# Designing a nanobody against the CS1 type fimbrial major subunit

The target is the CS1 type fimbrial major subunit from Enterobacterales: MKSIIKPLLVTAIMGFAINASAVQKDITVTANVDATLDMTTDTGDVLPSTMEMRYMPGVGLEPVTQSTKIYSNDATKDVNINLAGTPQLMDTVGVNPNIPLSVKYGDLTLTQAQQTMSATTLFPNGDTTNGSIIQPLMVSQATQAPVASGNYSGVVSVVLTQATTTP

The starting nanobody, numbered sequentially rather than by an antibody scheme, is: DVQLVESGGGLVQPGGSLRLSCAASGFSVSTNVMGWFRQAPGKEREFIGSIFGGMGFTFYAVSEKGRFTISRDNSKNTLYLQMNSLRPEDTAVYYCAARVGGYYGEYRYWGQGTLVTVSS

Modelled complex:
Amino acid sequence: MKSIIKPLLVTAIMGFAINASAVQKDITVTANVDATLDMTTDTGDVLPSTMEMRYMPGVGLEPVTQSTKIYSNDATKDVNINLAGTPQLMDTVGVNPNIPLSVKYGDLTLTQAQQTMSATTLFPNGDTTNGSIIQPLMVSQATQAPVASGNYSGVVSVVLTQATTTP
Amino acid sequence: DVQLVESGGGLVQPGGSLRLSCAASGFSVSTNVMGWFRQAPGKEREFIGSIFGGMGFTFYAVSEKGRFTISRDNSKNTLYLQMNSLRPEDTAVYYCAARVGGYYGEYRYWGQGTLVTVSS
């Protein structure tokens, strides 16, 4: 009797403060990095496991952002960044269309294609101890528009790789 | 205590400009989501836009695009709304509001509002 209720309670325990007409949208943000790199908050803490995009009626989803740093074991090497998949929110019951998302890191709009961040930009003093410059990770609707009522969820997976010499 | 105090409202002619201020105390505008709303007589409260994140990202309702600009001064802990090309339809009480502490749900803290009247 408890397992069906517990999954629903876990969703509610994610800190819902819901108005009767409110639309809630949740997004889980993850990072996939190799062993030589890490992405943290601007204070060096673990990134939040969940970020909620709030719906503004008639307007669309309010963007969410997190200030981040990158730590590297070698500040002379460029860092490549890409998404593991297409950024989107999906209706948990499958009735409404997916909501495409845009993910930005600093000034870069992320896609599944790798982009290179230069070591001299990320680590201007060559310092691996304090991490990179602080840059925002921002998630927004790809096109700002009202969305249908529903419970939406998605995963944004950021992949960091340390640039290497070609074989 | 959390407080938000709007100022700068008044009577302005159509086509004019007005800058509203919202002085915040008890929390930092730089680490919280700050928003502007308005309510015309007999109408529901309407979202204008918000400013958030350390870099001060902004998000606007489509209908206000291009005429209204949200900014903040973190050293003064103050939120601003610059309104240009004002129209009689912009007559309303303007509120600043905050989401403090990263909670889900609605904006919890509100100012008392400042009246803007656009009339010739």

All structures and outcomes here are computed, not measured, and each effect comes from comparing predicted interfaces.

## CDR2 and CDR3 around target E62

What do F59Y and R99G do to the starting design, the first template? F59 in CDR2 rests against target M56, V59, L61, E62, P63 and Q144. R99 in CDR3 forms a salt bridge with target E62 but also lies against the like-charged target R54. Predicted affinity falls sharply, and the template stays. The variant has no reliable pose, and either replacement could be responsible.

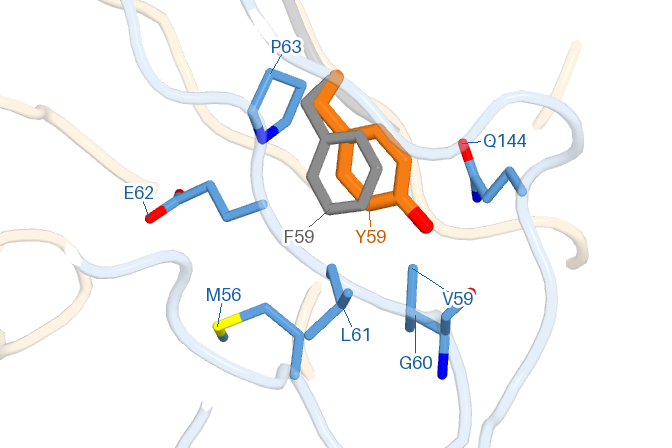
F59Y is overlaid on the template's pose near target M56, V59, E62 and P63, with the old side chain gray, the new one orange and target residues blue. Only one of the repeated predictions is pictured each time, with dashes for its possible hydrogen bonds; only those that persist from model to model count as bonds in the text.

How does F59Y fare alone? The phenylalanine covers the same broad patch of target loops, and this time binder R99 remains. Predicted binding is greatly reduced, so F59 is kept. With no dependable pose the reason is an inference, but the added hydroxyl may be hard to fit or costly to bury.

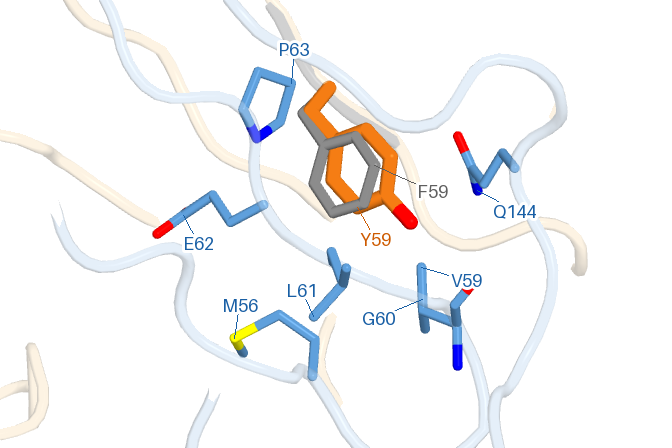
F59Y is laid onto the template's pose among target M56, V59, L61, E62, P63 and Q144.

What follows from S50Y and F57Y in CDR2? S50 hydrogen-bonds to target E62, while F57 sits on P136 and M138 in a target strand. The pair is computed to be strongly unfavorable and is dropped. The binder's placement becomes uncertain. A ring may not fit where serine does, though this step cannot separate the two replacements.

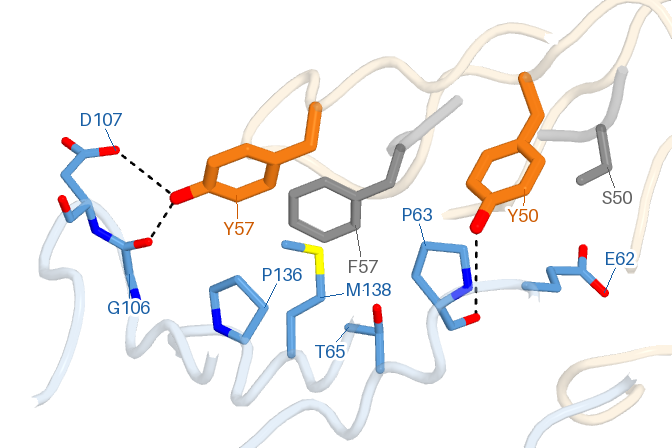
S50Y and F57Y are shown with target E62, P63, T65, P136 and M138.

What happens with two leucines in CDR3, R99L and Y107L? R99 pairs with target E62, and Y107 hydrogen-bonds to that glutamate while leaning on target M56. Predicted affinity falls steeply, leaving the template as it is. No trustworthy pose emerges, perhaps because leucine offers the carboxylate no polar partner at either position.

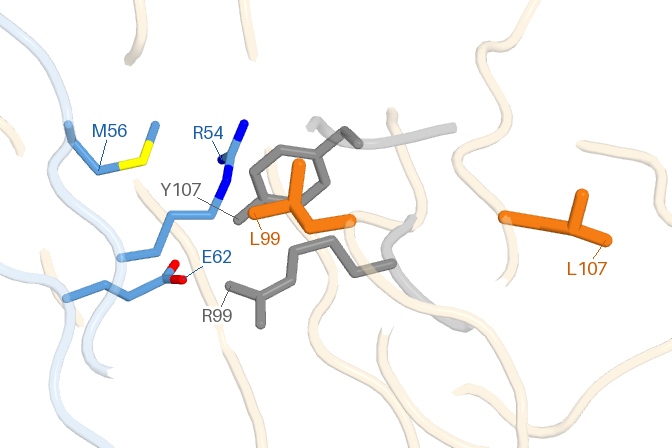
R99L and Y107L are superimposed on the template's pose beside target R54, M56 and E62.

## The charged pair, target R54 and E62

How does the interface respond to V33I and R99D? V33 in CDR1 only grazes target E62, and R99 bridges to it while pressing against target R54. Predicted binding is improved, and this variant becomes the template.

D99 now forms a salt bridge with target R54, I33 lightly brushes target R54 and E62, and binder V62 gains packing and a backbone hydrogen bond with target Q144. Turning repulsion into attraction is the likely benefit, although I33 may contribute.

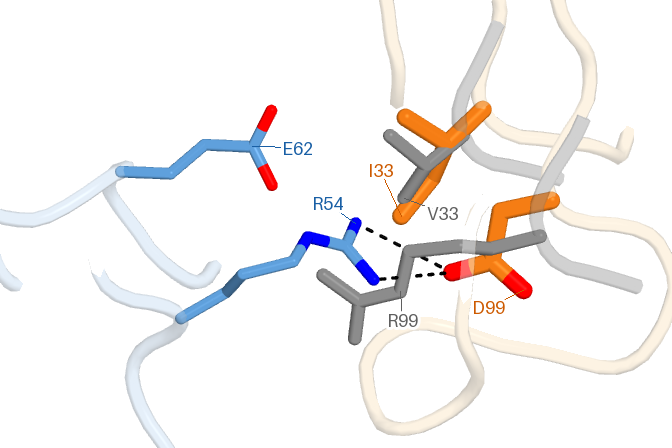
V33I and R99D appear next to target R54 and E62.

What is the effect of I33R with F52V? I33 makes only glancing contact with the target's charged pair, and F52 in CDR2 lies on target P63 and T65. Predicted affinity falls, so neither replacement is kept.

R33 makes a salt bridge with target E62 but brings positive charge near target R54, while V52 scarcely reaches target E62, P63 and T65. The binder also loses D99's salt bridge and V62's backbone hydrogen bond. These costs probably outweigh the new ion pair.

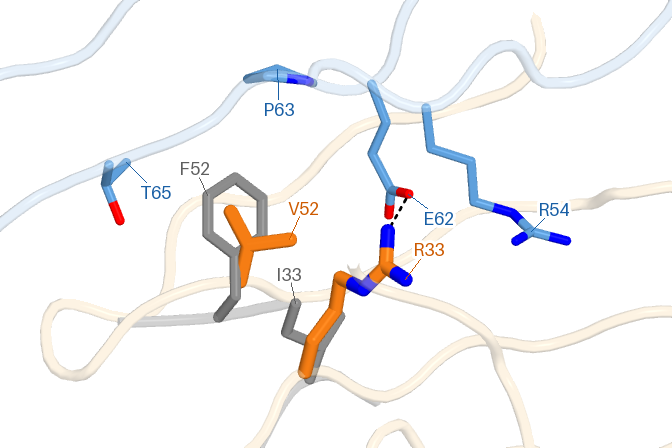
I33R and F52V are drawn with target R54, E62, P63 and T65.

## CDR3 beside target R54 and T65

What comes of G105P and Y107K? The backbone of G105 hydrogen-bonds to target R54. In the current template, Y107 contacts target R54 and M56 and hydrogen-bonds to target E62. The combination is computed to be highly unfavorable and is set aside. Its contacts cannot be assigned reliably, but proline may distort the loop, and lysine may be repelled by target R54.

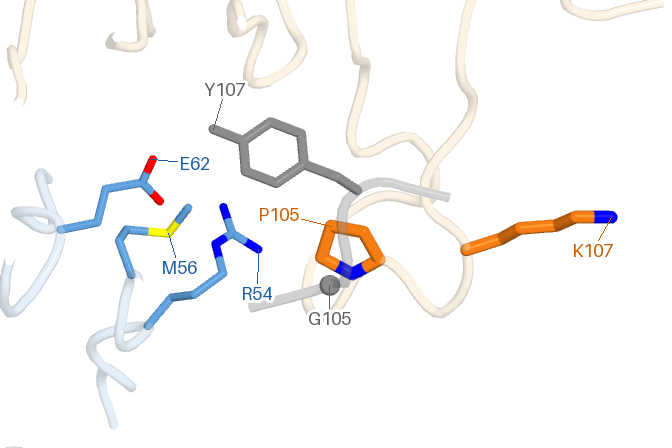
G105P and Y107K are placed on the template's pose near target R54, M56 and E62.

What about exchanging aromatic rings, with Y103W and Y107F? Y103 hydrogen-bonds to the backbone of target T65, and Y107 to target E62. Predicted binding is heavily reduced, and both tyrosines stay. The variant finds no convincing pose. Both replacements remove a hydroxyl, which suggests that at least one of these bonds matters, though tryptophan's bulk could also interfere.

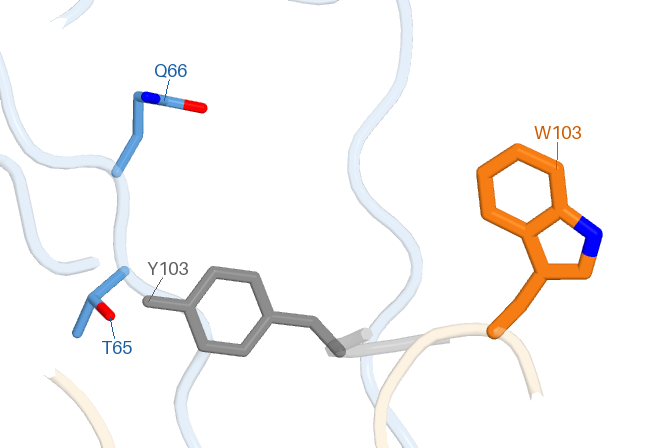
Y103W is overlaid on the template's pose beside target T65 and Q66.

## CDR2 over target E62 and P63

Where does pairing S50K with F59Y lead? S50 bonds to target E62, and F59 now covers target V59, L61, E62 and P63. There is a large fall in predicted affinity, and the template holds. The pose is too uncertain to read. Since F59Y is damaging alone in the starting design, this step says little about lysine.

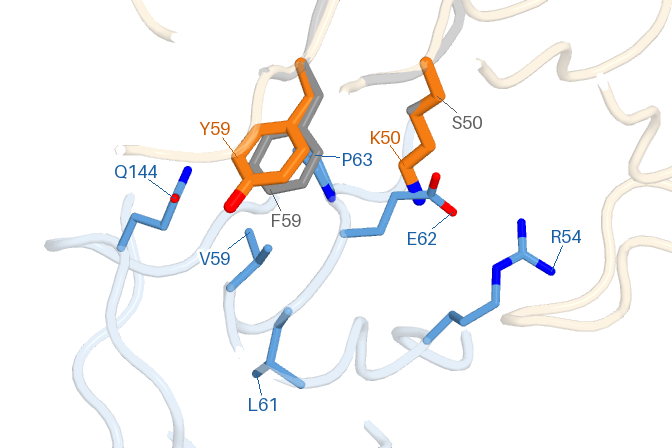
S50K and F59Y are laid onto the template's pose with target R54, V59, L61, E62 and P63.

How do S50H and F52Y behave together? The serine is a hydrogen-bond partner of target E62, and the phenylalanine rests on target P63 and T65. Predicted binding is much reduced, so both are discarded. No clear pose is available, but both side chains grow, and crowding against the target loop is plausible.

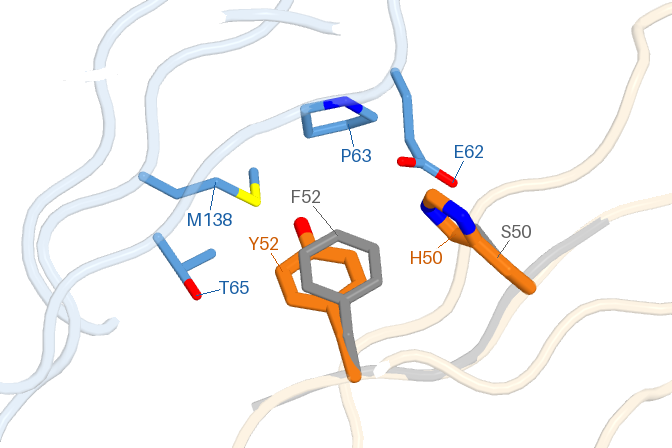
S50H and F52Y are superimposed on the template's pose near target E62, P63, T65 and M138.

## The far end of CDR3

What does G105E do? The glycine meets target R54 through a backbone hydrogen bond. Predicted affinity rises, and E105 joins the template.

The pose shifts, E105 only skims target R54, and binder V62 loses its backbone hydrogen bond to target Q144. These contacts do not explain the gain: glutamate might seem a natural partner for the arginine, but no salt bridge between them appears.

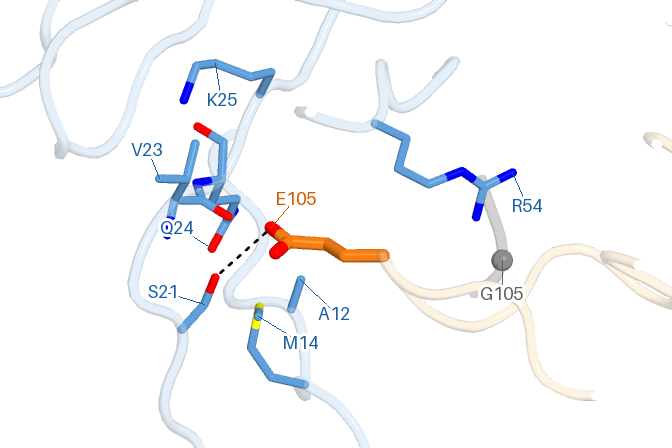
G105E is shown with the previous binder laid onto the new pose, alongside target residues including V23, Q24, K25 and R54.

What changes with Y107H? The tyrosine lies against target R54 and M56 and hydrogen-bonds to target E62. This single replacement is computed to be very unfavorable, and Y107 is retained. The variant cannot be placed with confidence. Histidine can form hydrogen bonds, but it may be too short to combine tyrosine's packing with its reach.

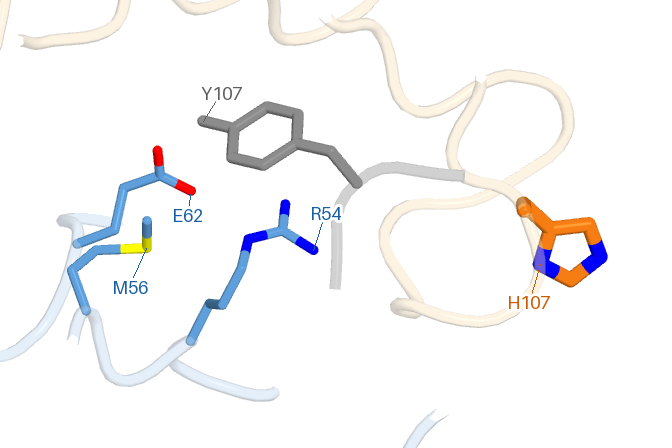
Y107H is set on the template's pose beside target R54, M56 and E62.

## CDR2's aromatic face and the CDR3 contacts with target R54

What results from F52M with D99G? F52 covers target P63 and T65, while D99 touches target R54 and forms a salt bridge with it. Predicted affinity falls far below that of the template, which is kept. No credible pose remains. Losing the ion pair is a plausible cause, as is trading a rigid ring for a flexible chain.

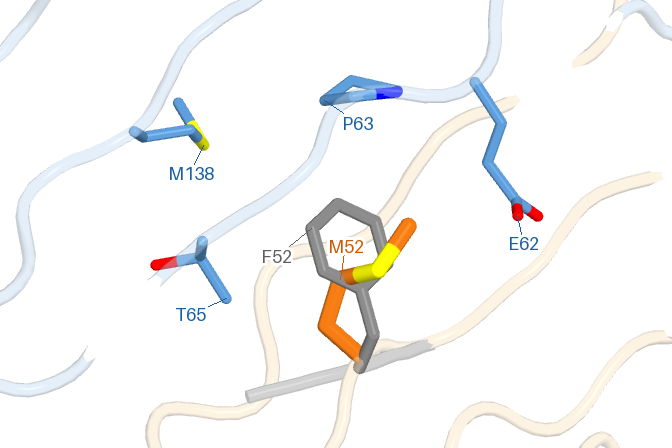
F52M is overlaid on the template's pose with target E62, P63, T65 and M138.

How does F59I compare with the template? Here F59 spans target V59, L61, E62, P63 and Q144. Predicted binding is severely reduced, so phenylalanine stays. The new contacts are uncertain, but together with F59Y this suggests that the site prefers a flat, wholly nonpolar ring, and that hydrophobicity alone is not enough.

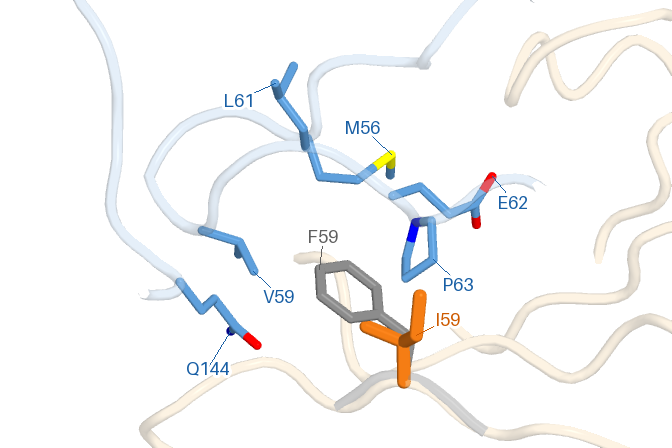
F59I is placed on the template's pose among target M56, V59, L61, E62, P63 and Q144.

What do F57L and Y104H bring? F57 sits on target P136 and M138, and Y104 in CDR3 makes a backbone hydrogen bond to target R54. The pair is computed to be favorable and is carried forward.

L57 and H104 preserve those same contacts. As the pose shifts, binder F52 gains packing against target E62, and binder F59 leaves target L61. The smaller side chains may let the binder settle differently, but neither can be credited alone.

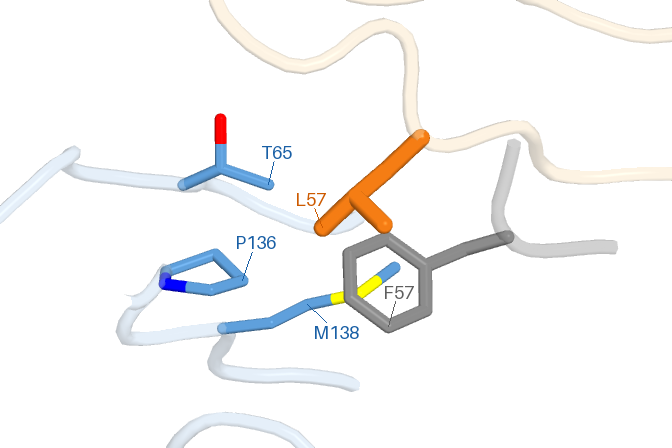
F57L is drawn with target T65, P136 and M138.

## The whole interface

The best design carries V33I, F57L, R99D, Y104H and G105E. Its predicted binding is greatly improved over the start, and its interface is modelled with moderate confidence.

Its sequence is: DVQLVESGGGLVQPGGSLRLSCAASGFSVSTNIMGWFRQAPGKEREFIGSIFGGMGLTFYAVSEKGRFTISRDNSKNTLYLQMNSLRPEDTAVYYCAADVGGYHEEYRYWGQGTLVTVSS

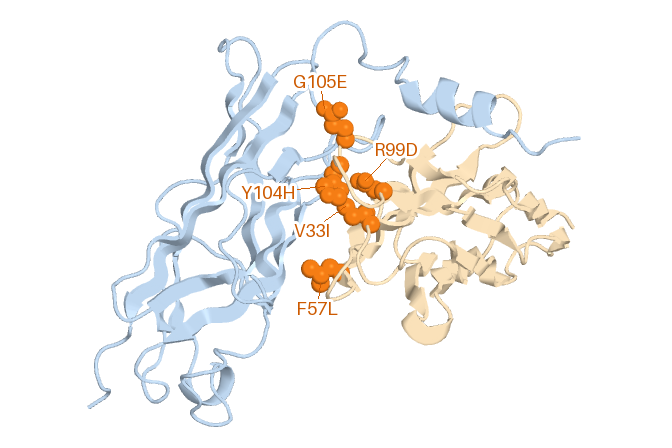
The final complex shows the target in pale blue and the binder in pale orange, with side chains that differ from the start as orange spheres.

The predictions favor a binder that satisfies both target R54 and target E62. Aspartate at binder position 99 pairs with the arginine, and the backbone at 104 hydrogen-bonds to it. The glutamate is met by neutral donors, a small serine at 50 and a tyrosine at 107. Glutamate is favored over glycine at binder position 105 for unclear reasons, even though it ends up near the like-charged target E52.

Around this polar center, the predictions favor nonpolar packing: phenylalanine at binder position 59 over target V59, E62 and P63, and another at 52 reaching target P63 and T65. Leucine suffices at 57 against target P136 and M138. Binder F37, F47 and A61 cover target M56 and V59, binder M55 meets target I134 to P136, and the backbones of binder Y60 and V62 hold target Q144, though none of these positions is varied.

The clearest things to avoid are F59Y, F59I and Y107H, each of which sharply lowers predicted affinity alone. With less certainty, because the evidence comes from paired replacements, the predictions also disfavor bulky side chains at binder position 50, replacing F52, glycine or leucine at 99, and positive charge near target R54.